The starting design is a nanobody (VHH) directed at a CARD domain-containing protein from Mytilus.

Target sequence: MAETNKRIEKCLSFIKDNLTHVDSVVDKLIESDVIPMTERDSIVSKPLEREQIQSLLDVVTRKQKGDVFLAALVETKNEHVAVQIKSVKLSGEMETLGRSPTYSLTDRNVSIFITSH

Starting nanobody: QVQLQESGGGLVQPGGSLRLSCAASGFTGKIAAMGWFRQAPGKEREFVAASFLSSGYTNYADSVKGRFTISTDNAKNTVYLQMNSLNSGDTAVYYCAAEEIGIGGGRIIGLIQYWGQGTQVTVSS

Co-folded model of the target and the binder:
């Protein structure tokens, strides 16, 4: 739960550049009680998709609903965004120099098709 | 049982072209992405290219950008790799891979990878 929200925060540019079907994502988040219906128009009426995406991400991260967001991405043809987020390495998950250089064995959910940086 | 069947490998002269194909069958879930890795003798397996089937998002290794093109036929769960301007550094066994997203309880619970048996590509000078 908390790990997914941290991964989202490390992927903001990728999410804003690659998320599609933004109104469908918002609708899924409304259906999941993440976004109140009263906020829908304020998000989808923003003139730039990047602004719409930033607005929905502000709600997701504030409510710590990153796992629900990942599910919505898969359901709206945004699987590439979902697996990019899952592939982000958090500080405690990276190989430690000089001790035990464990590659991503502790993160079984890393995509083989997306390199994380 | 999930199966990936590769075809299209062979022997080619430098500067030549080959097209690899890989068909996926036996999936009970949804394939999110398909792609290619390669392994030359004595080297580690390395990423070549991938495509996400729903979005069309693609990713290429730097060493093949501009020379290789990945494409998909989603109806057949098939991925293709068009390889142009081949050189001796492209000689390797090419492995098809597929990635499935596991969902349980409305959450992503894991990523599942499947691998083909490989097809040999040889660029002889």

Numbering runs sequentially along each chain, not by an antibody scheme. The nanobody sits across two neighbouring surfaces. On the target's helical face, binder Phe52 and Tyr57 flank His80, while binder Ile101 and Ile108 meet Val74. Along the target's stretch from Asn109 to Ile114, binder framework and loop residues gather around Ile112 and Phe113. All structures and outcomes here are computed rather than measured, so read every effect on binding as a prediction.

## Arg107 and Gln113

Is p.Arg107Ile + p.Gln113Trp predicted to bind more strongly than the starting design? No, much more weakly. In CDR3, binder Arg107 forms a salt bridge with target Asp67; isoleucine still touches that residue but cannot pair with its charge. Trp113 gives up glutamine's contact with target Ile112. The pose shifts, and framework Phe37 and Phe47 leave target Phe113. Either change could be responsible.

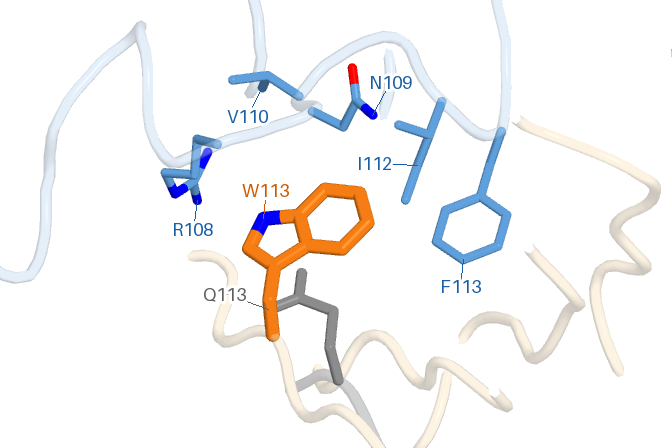
The p.Gln113Trp change near target Ile112 and Phe113, with the old side chain gray, the new one orange and target residues blue. In every panel, a dashed line is a polar contact in that particular model; some don't hold up in repeat predictions, and the text doesn't count them.

## Three positions in CDR3

What does p.Glu99Tyr + p.Arg107Gly + p.Leu111Asn do to complex formation? It is predicted to disfavour it strongly, and no reliable pose emerges. Binder Glu99 normally hydrogen-bonds to target Ser111 and the Ile112 backbone, while binder Leu111 rests against target Val83 and Val110. Making that leucine polar while also deleting the salt bridge to Asp67 may remove too much at once.

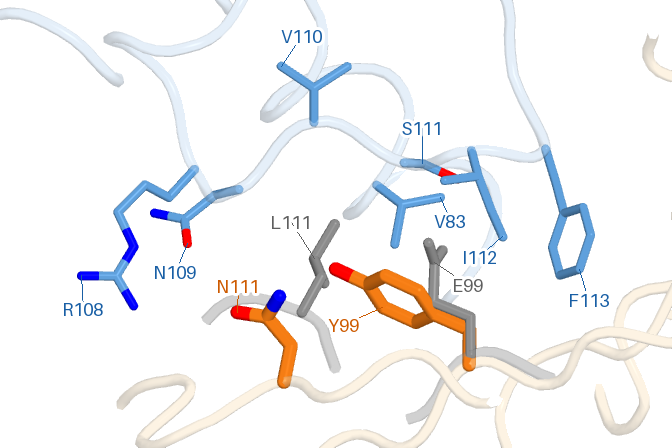
The p.Glu99Tyr and p.Leu111Asn changes overlaid on the earlier pose, near target Val83, Val110 and Ser111.

## Leu111 and Gln113

Is p.Leu111Arg + p.Gln113Leu likely to gain or lose affinity? It is predicted to lose a great deal, with no dependable placement on the target. Leucine could plausibly take over glutamine's packing on target Ile112. Arginine, however, brings a charge where binder Leu111 meets the target's valines, making it the likelier culprit.

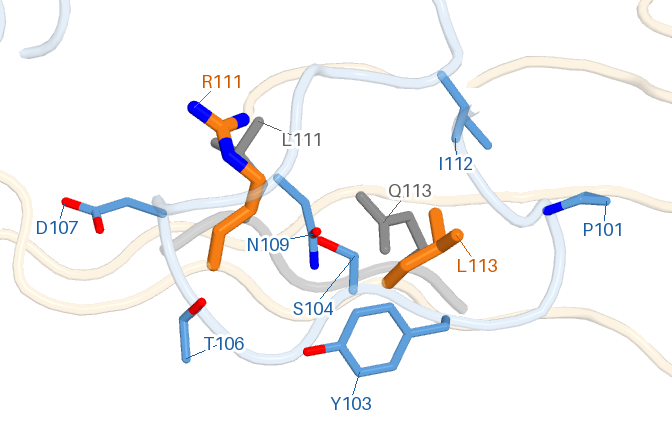
The p.Leu111Arg and p.Gln113Leu changes, with target Tyr103, Asp107, Asn109 and Ile112.

## Ala33 and Phe52

Should we expect p.Ala33Ser + p.Phe52Leu to bind more tightly? No, the prediction is far weaker binding, without a convincing pose. Binder Phe52 in CDR2 spans target Glu79, His80, Val83 and Ile114. Leucine is also hydrophobic but lacks the broad, flat ring that may be needed here. Serine meanwhile adds a hydroxyl where CDR1 Ala33 touches target Phe113.

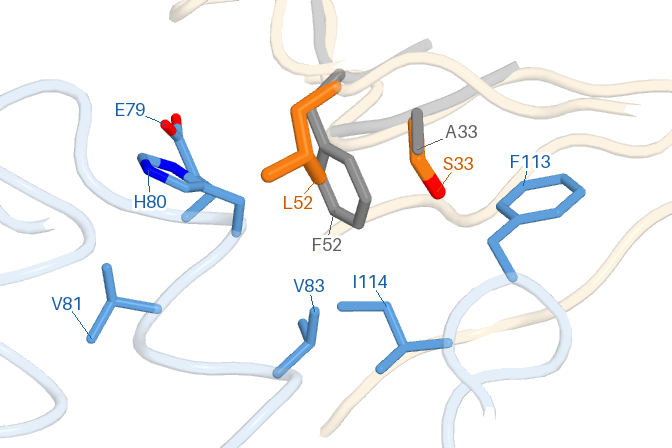
The p.Phe52Leu and p.Ala33Ser changes overlaid on the earlier pose, near target His80, Val83 and Phe113.

## Two positions in CDR2

How does p.Phe52Asp + p.Ser55Pro affect complex formation? The complex is predicted to be heavily disfavoured, and its geometry is uncertain. Aspartate would replace the binder's ring with a negative charge beside target Glu79. Proline lacks the hydroxyl of Ser55, which hydrogen-bonds to target His80, and also constrains the loop. Both are plausible liabilities.

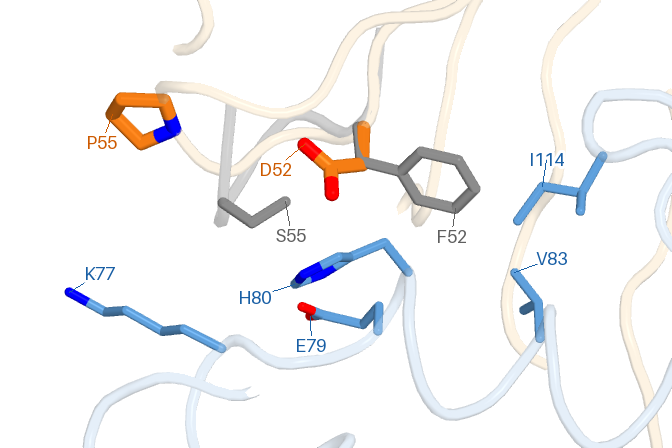
The p.Phe52Asp and p.Ser55Pro changes overlaid on the earlier pose, near target Glu79, His80 and Val83.

## Ala97 and Ile108

Would p.Ala97Gly + p.Ile108Leu raise or lower affinity? The prediction is a steep fall, with no trustworthy pose. Glycine removes the binder methyl group that touches target Phe113 and loosens the base of CDR3. Leucine moves the branch point of a side chain lying against target Leu70 and Val74. The contacts alone do not explain so large an effect from such modest changes.

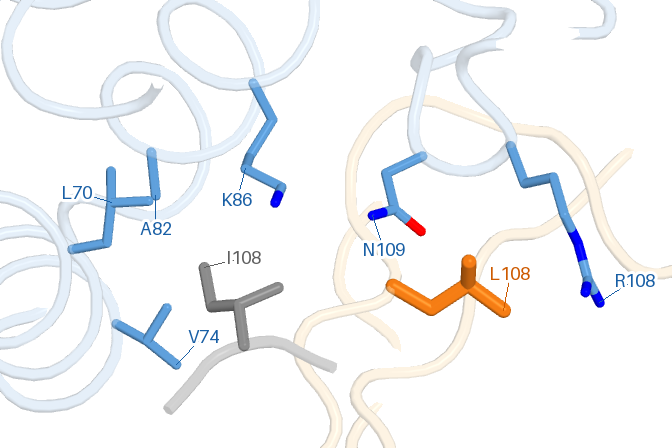
The p.Ile108Leu change overlaid on the earlier pose, near target Leu70 and Val74.

## Ser54 and Gln113

Is p.Ser54Arg + p.Gln113Leu a stronger binder in the model? Yes, stronger. In CDR2, Ser54 hydrogen-bonds to target Glu79 and touches Lys77. Arginine keeps the Lys77 contact, forms a salt bridge with Glu79 and reaches the backbone of Val74, so both its length and charge seem useful. Binder Leu113 maintains packing on target Ile112, although binder Leu111 loses Val83.

The new polar contacts suggest a reason for the gain, but neither change is tested alone. Both carry forward into the best design so far.

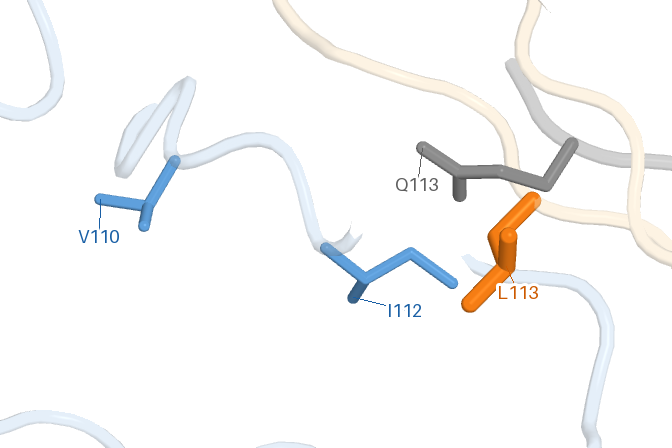
The p.Gln113Leu change beside target Val110 and Ile112.

## Ala33 and Ile112

What should p.Ala33Trp + p.Ile112Glu do to complex formation, relative to this new best? It is predicted to disfavour it. Binder Ala33 touches target Phe113, whereas tryptophan meets target Ile112 in a different pose, suggesting that the large ring does not fit the previous arrangement. The binder's own position 112, in CDR3, makes no lasting contact before or after.

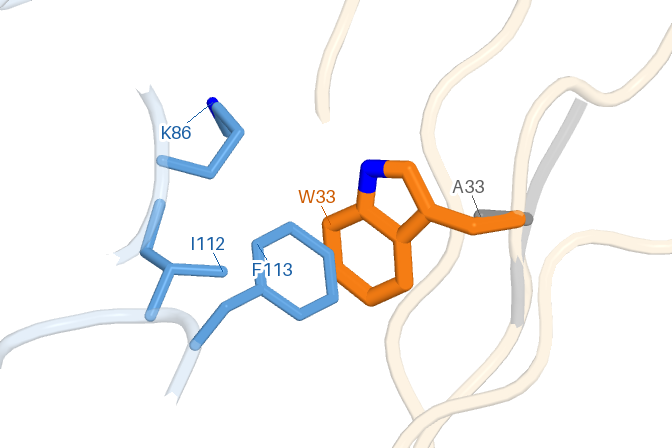
The p.Ala33Trp change near target Lys86, Ile112 and Phe113, with the old binder overlaid on the new pose.

## Ser55, Asn59 and Gly110

Is affinity likely to rise or fall with p.Ser55Asn + p.Asn59Lys + p.Gly110His? It is predicted to fall sharply. Binder Asn55 preserves the hydrogen bond to target His80 and adds one to the Lys77 backbone. Lys59 trades a hydrogen bond to the target's Phe113 backbone for a salt bridge with Asp107, while His110, like the glycine, has no steady partner. But the pose shifts, and binder Ala33, Phe37 and Phe47 all leave Phe113. The new polar contacts apparently fail to compensate.

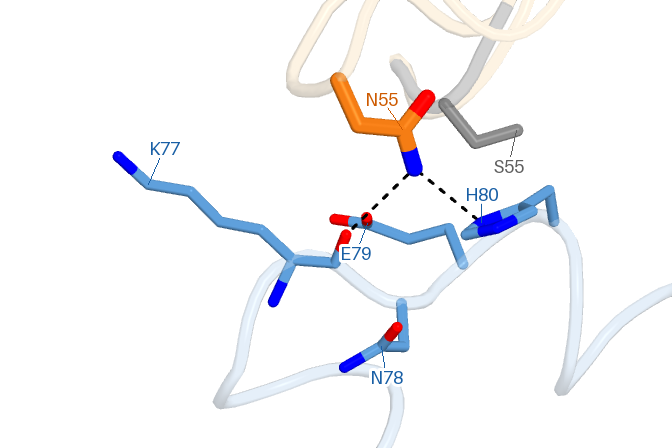
The p.Ser55Asn change beside target Lys77, Glu79 and His80.

## Tyr57 and Tyr114

Does the model make p.Tyr57Val + p.Tyr114Lys a stronger binder than the best design so far? No, a far weaker one, with no reliable pose. In the current best, CDR2 Tyr57 lies against target Phe14, Asn18, His80 and Ile114, a spread that valine is probably too short to cover. Lysine also removes the CDR3 ring that touches target Tyr103.

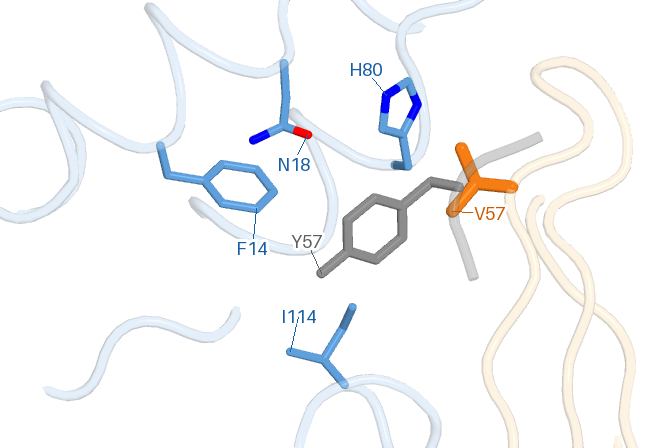
The p.Tyr57Val change near target Phe14, Asn18, His80 and Ile114.

## Ala32, Gly35 and Gly106

What follows for complex formation from p.Ala32Pro + p.Gly35Ser + p.Gly106Gln? It is predicted to be strongly disfavoured, and the binder's position is unresolved. In CDR1, Ala32 touches target Glu79 and Gly35 only grazes Phe113; in CDR3, Gly106 brushes target Asp67 and Ala71. Such light contacts explain little, though adding a proline and replacing glycines could disturb the loops' shapes.

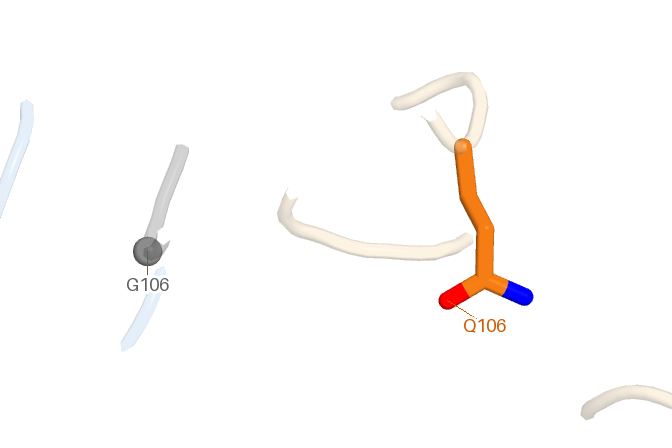
The p.Gly106Gln change overlaid on the earlier pose, with no target residue close enough to draw.

## Tyr57 and Ile112

Does p.Tyr57Gly + p.Ile112Met stand to gain or lose affinity? A large loss is predicted, again without a credible pose. Glycine removes the whole side chain that covers target Phe14 and His80, while binder Ile112 has no steady contact to lose. Together with the valine mutant, this suggests that the ring at binder position 57 matters.

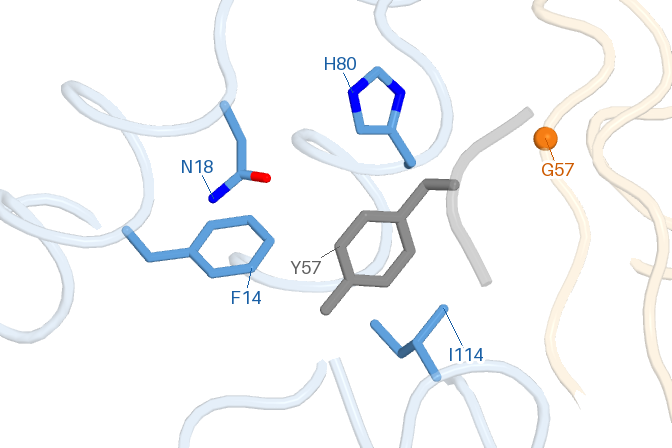
The p.Tyr57Gly change near target Phe14, Asn18, His80 and Ile114.

## Glu99 and Leu113

Is p.Glu99Tyr + p.Leu113Lys expected to bind more strongly? No, more weakly. Binder Tyr99 exchanges glutamate's hydrogen bonds to target Ser111 and Ile112 for one to the Asn109 backbone, and lies against Val110 and Phe113. Binder Lys113 swaps packing on target Ile112 for a salt bridge with Asp107. The pose shifts, and binder Asn59 loses its bond to the Phe113 backbone. As with Lys59, reaching Asp107 is not enough.

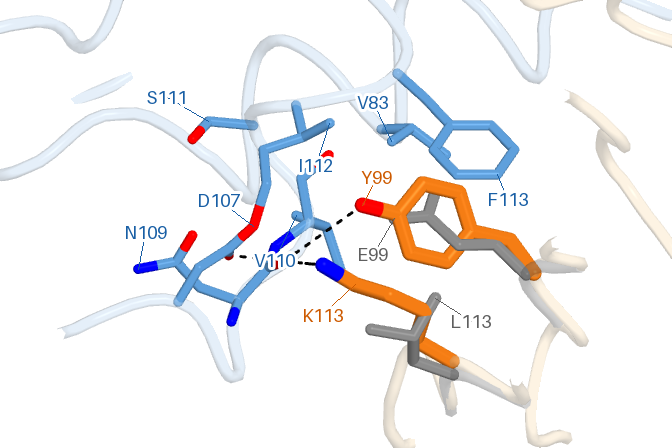
The p.Glu99Tyr and p.Leu113Lys changes near target Asp107, Asn109 and Phe113, with the old binder overlaid on the new pose.

## Glu99 and Ile112

How does complex formation respond to p.Glu99Leu + p.Ile112Thr? It is predicted to be favoured. Binder Leu99 gives up glutamate's hydrogen bonds and settles against target Val83 and Val110. A compact nonpolar side chain may suit these valines better than a charge or a bulky tyrosine. The pose shifts, and binder Tyr57 gains a hydrogen bond to the target's Ile114 backbone, while binder Ile101 loses Val74.

Binder Thr112 makes no steady contact, though it could act indirectly. Both changes join the best design so far.

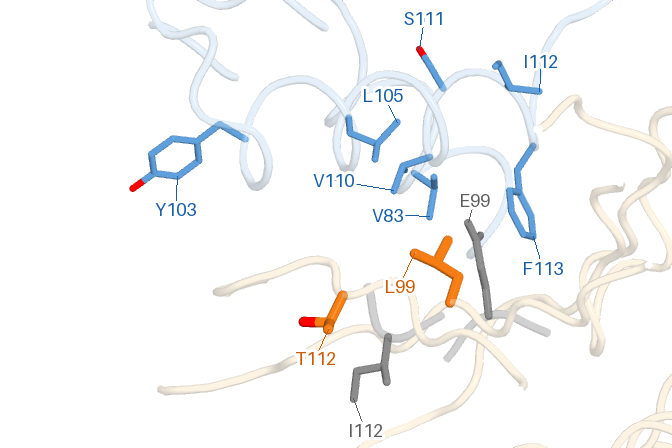
The p.Glu99Leu and p.Ile112Thr changes near target Val83, Val110, Ser111 and Phe113.

## Ala33, Asn59 and Leu99

Is p.Ala33Asn + p.Asn59Trp + p.Leu99Met likely to add affinity or cost it? The predicted cost is large. Binder Asn33 adds a hydrogen bond to the target's Phe113 backbone. Trp59 retains backbone bonds to target Ile112 and Thr115 and spreads along Phe113 to Ser116. Yet Met99 leaves the valines for target Phe113 and Ile114, binder Ser55 loses its bond to His80, and binder Tyr57 loses Phe14 and its Ile114 bond. Extra contact along this stretch seems to come at the expense of the helical face.

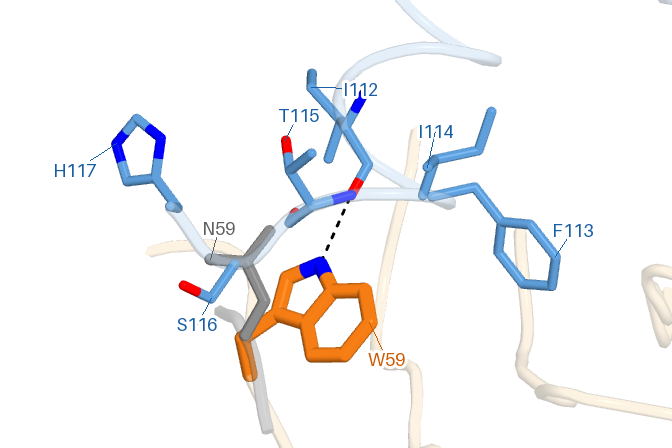
The p.Asn59Trp change beside target residues Ile112 through His117.

## Gly35, Ala50 and Leu113

Is p.Gly35His + p.Ala50Arg + p.Leu113Met predicted to bind more strongly than the best design so far? Yes, and in a different pose. Binder Gly35 and Ala50 previously border target Phe113; now His35 has no steady contact and Arg50 only skims target Asn109. At binder position 113, leucine's contacts with target Asn109 and Phe113 give way to methionine packing on Tyr103 and Ile114.

Flexible, nonpolar methionine plausibly suits these strand residues, while the other two changes may favour the rearrangement through their bulk. Their contributions cannot be separated, and all three carry forward.

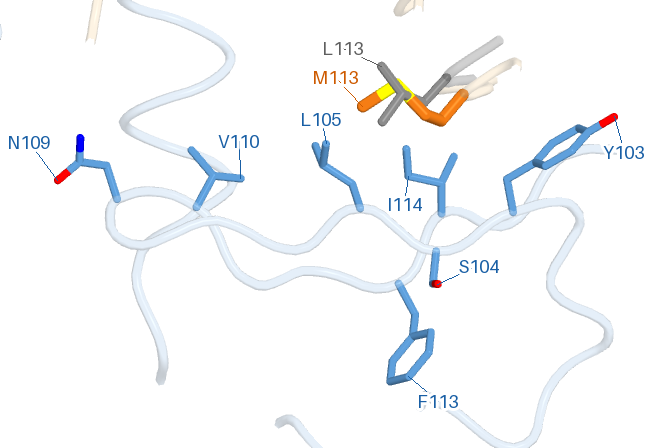
The p.Leu113Met change near target Tyr103, Asn109, Phe113 and Ile114.

## Phe52 and Tyr114

What does p.Phe52Asn + p.Tyr114Lys mean for complex formation? It is predicted to be strongly disfavoured, with no dependable pose. Binder Tyr114 has no steady contact by now, whereas binder Phe52 still covers target Glu79, His80 and Val83. Losing that ring is the likelier cause, consistent with the leucine and aspartate mutants, though each includes another change.

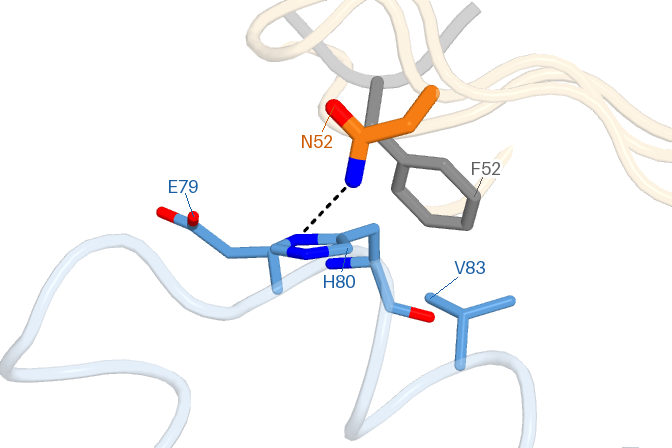
The p.Phe52Asn change beside target Glu79, His80 and Val83.

## What this target wants

The best design overall carries p.Gly35His + p.Ala50Arg + p.Ser54Arg + p.Glu99Leu + p.Ile112Thr + p.Gln113Met. It is predicted to bind far better than the start, with a confidently modelled interface.

Final nanobody: QVQLQESGGGLVQPGGSLRLSCAASGFTGKIAAMHWFRQAPGKEREFVARSFLRSGYTNYADSVKGRFTISTDNAKNTVYLQMNSLNSGDTAVYYCAALEIGIGGGRIIGLTMYWGQGTQVTVSS

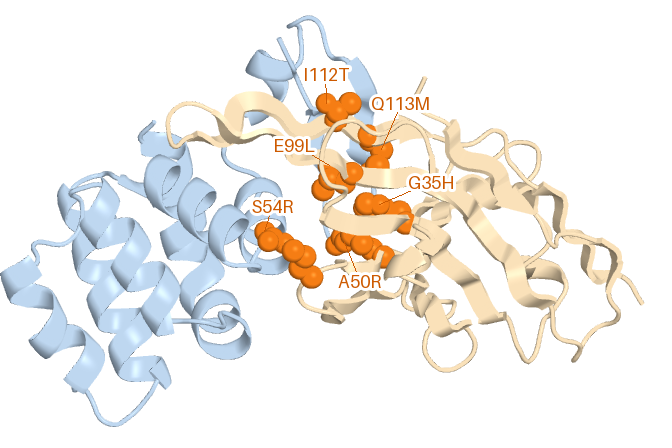
The whole final complex, with the target pale blue, the binder pale orange and side chains that differ from the start as orange spheres.

The predictions favour a CDR2 that grips the target's helical face: aromatic rings at binder 52 and 57 around target His80, Val83 and Phe14, serine at 55 to hydrogen-bond with His80, and arginine at 54 to pair with Glu79.

In CDR3 they favour mostly nonpolar side chains. Binder Ile101, Ile103 and Ile108 cover the patch formed by target Leu70, Ala71 and Val74, with binder Arg107 against Asp67 and binder Leu111 against Lys86. Methionine at binder 113 meets target Tyr103 and Ile114, supported by framework Trp115 on Tyr103. Leu99 belongs to the favoured combination but has no steady contact in the final pose, and the early packing around target Phe113 appears replaceable.

The predictions argue against stripping the rings from binder 52 or 57, putting polar or charged groups at binder 111, and adding contacts elsewhere at the expense of those around target His80 and Phe14. Since every mutant combines changes, these preferences remain inferences about individual positions.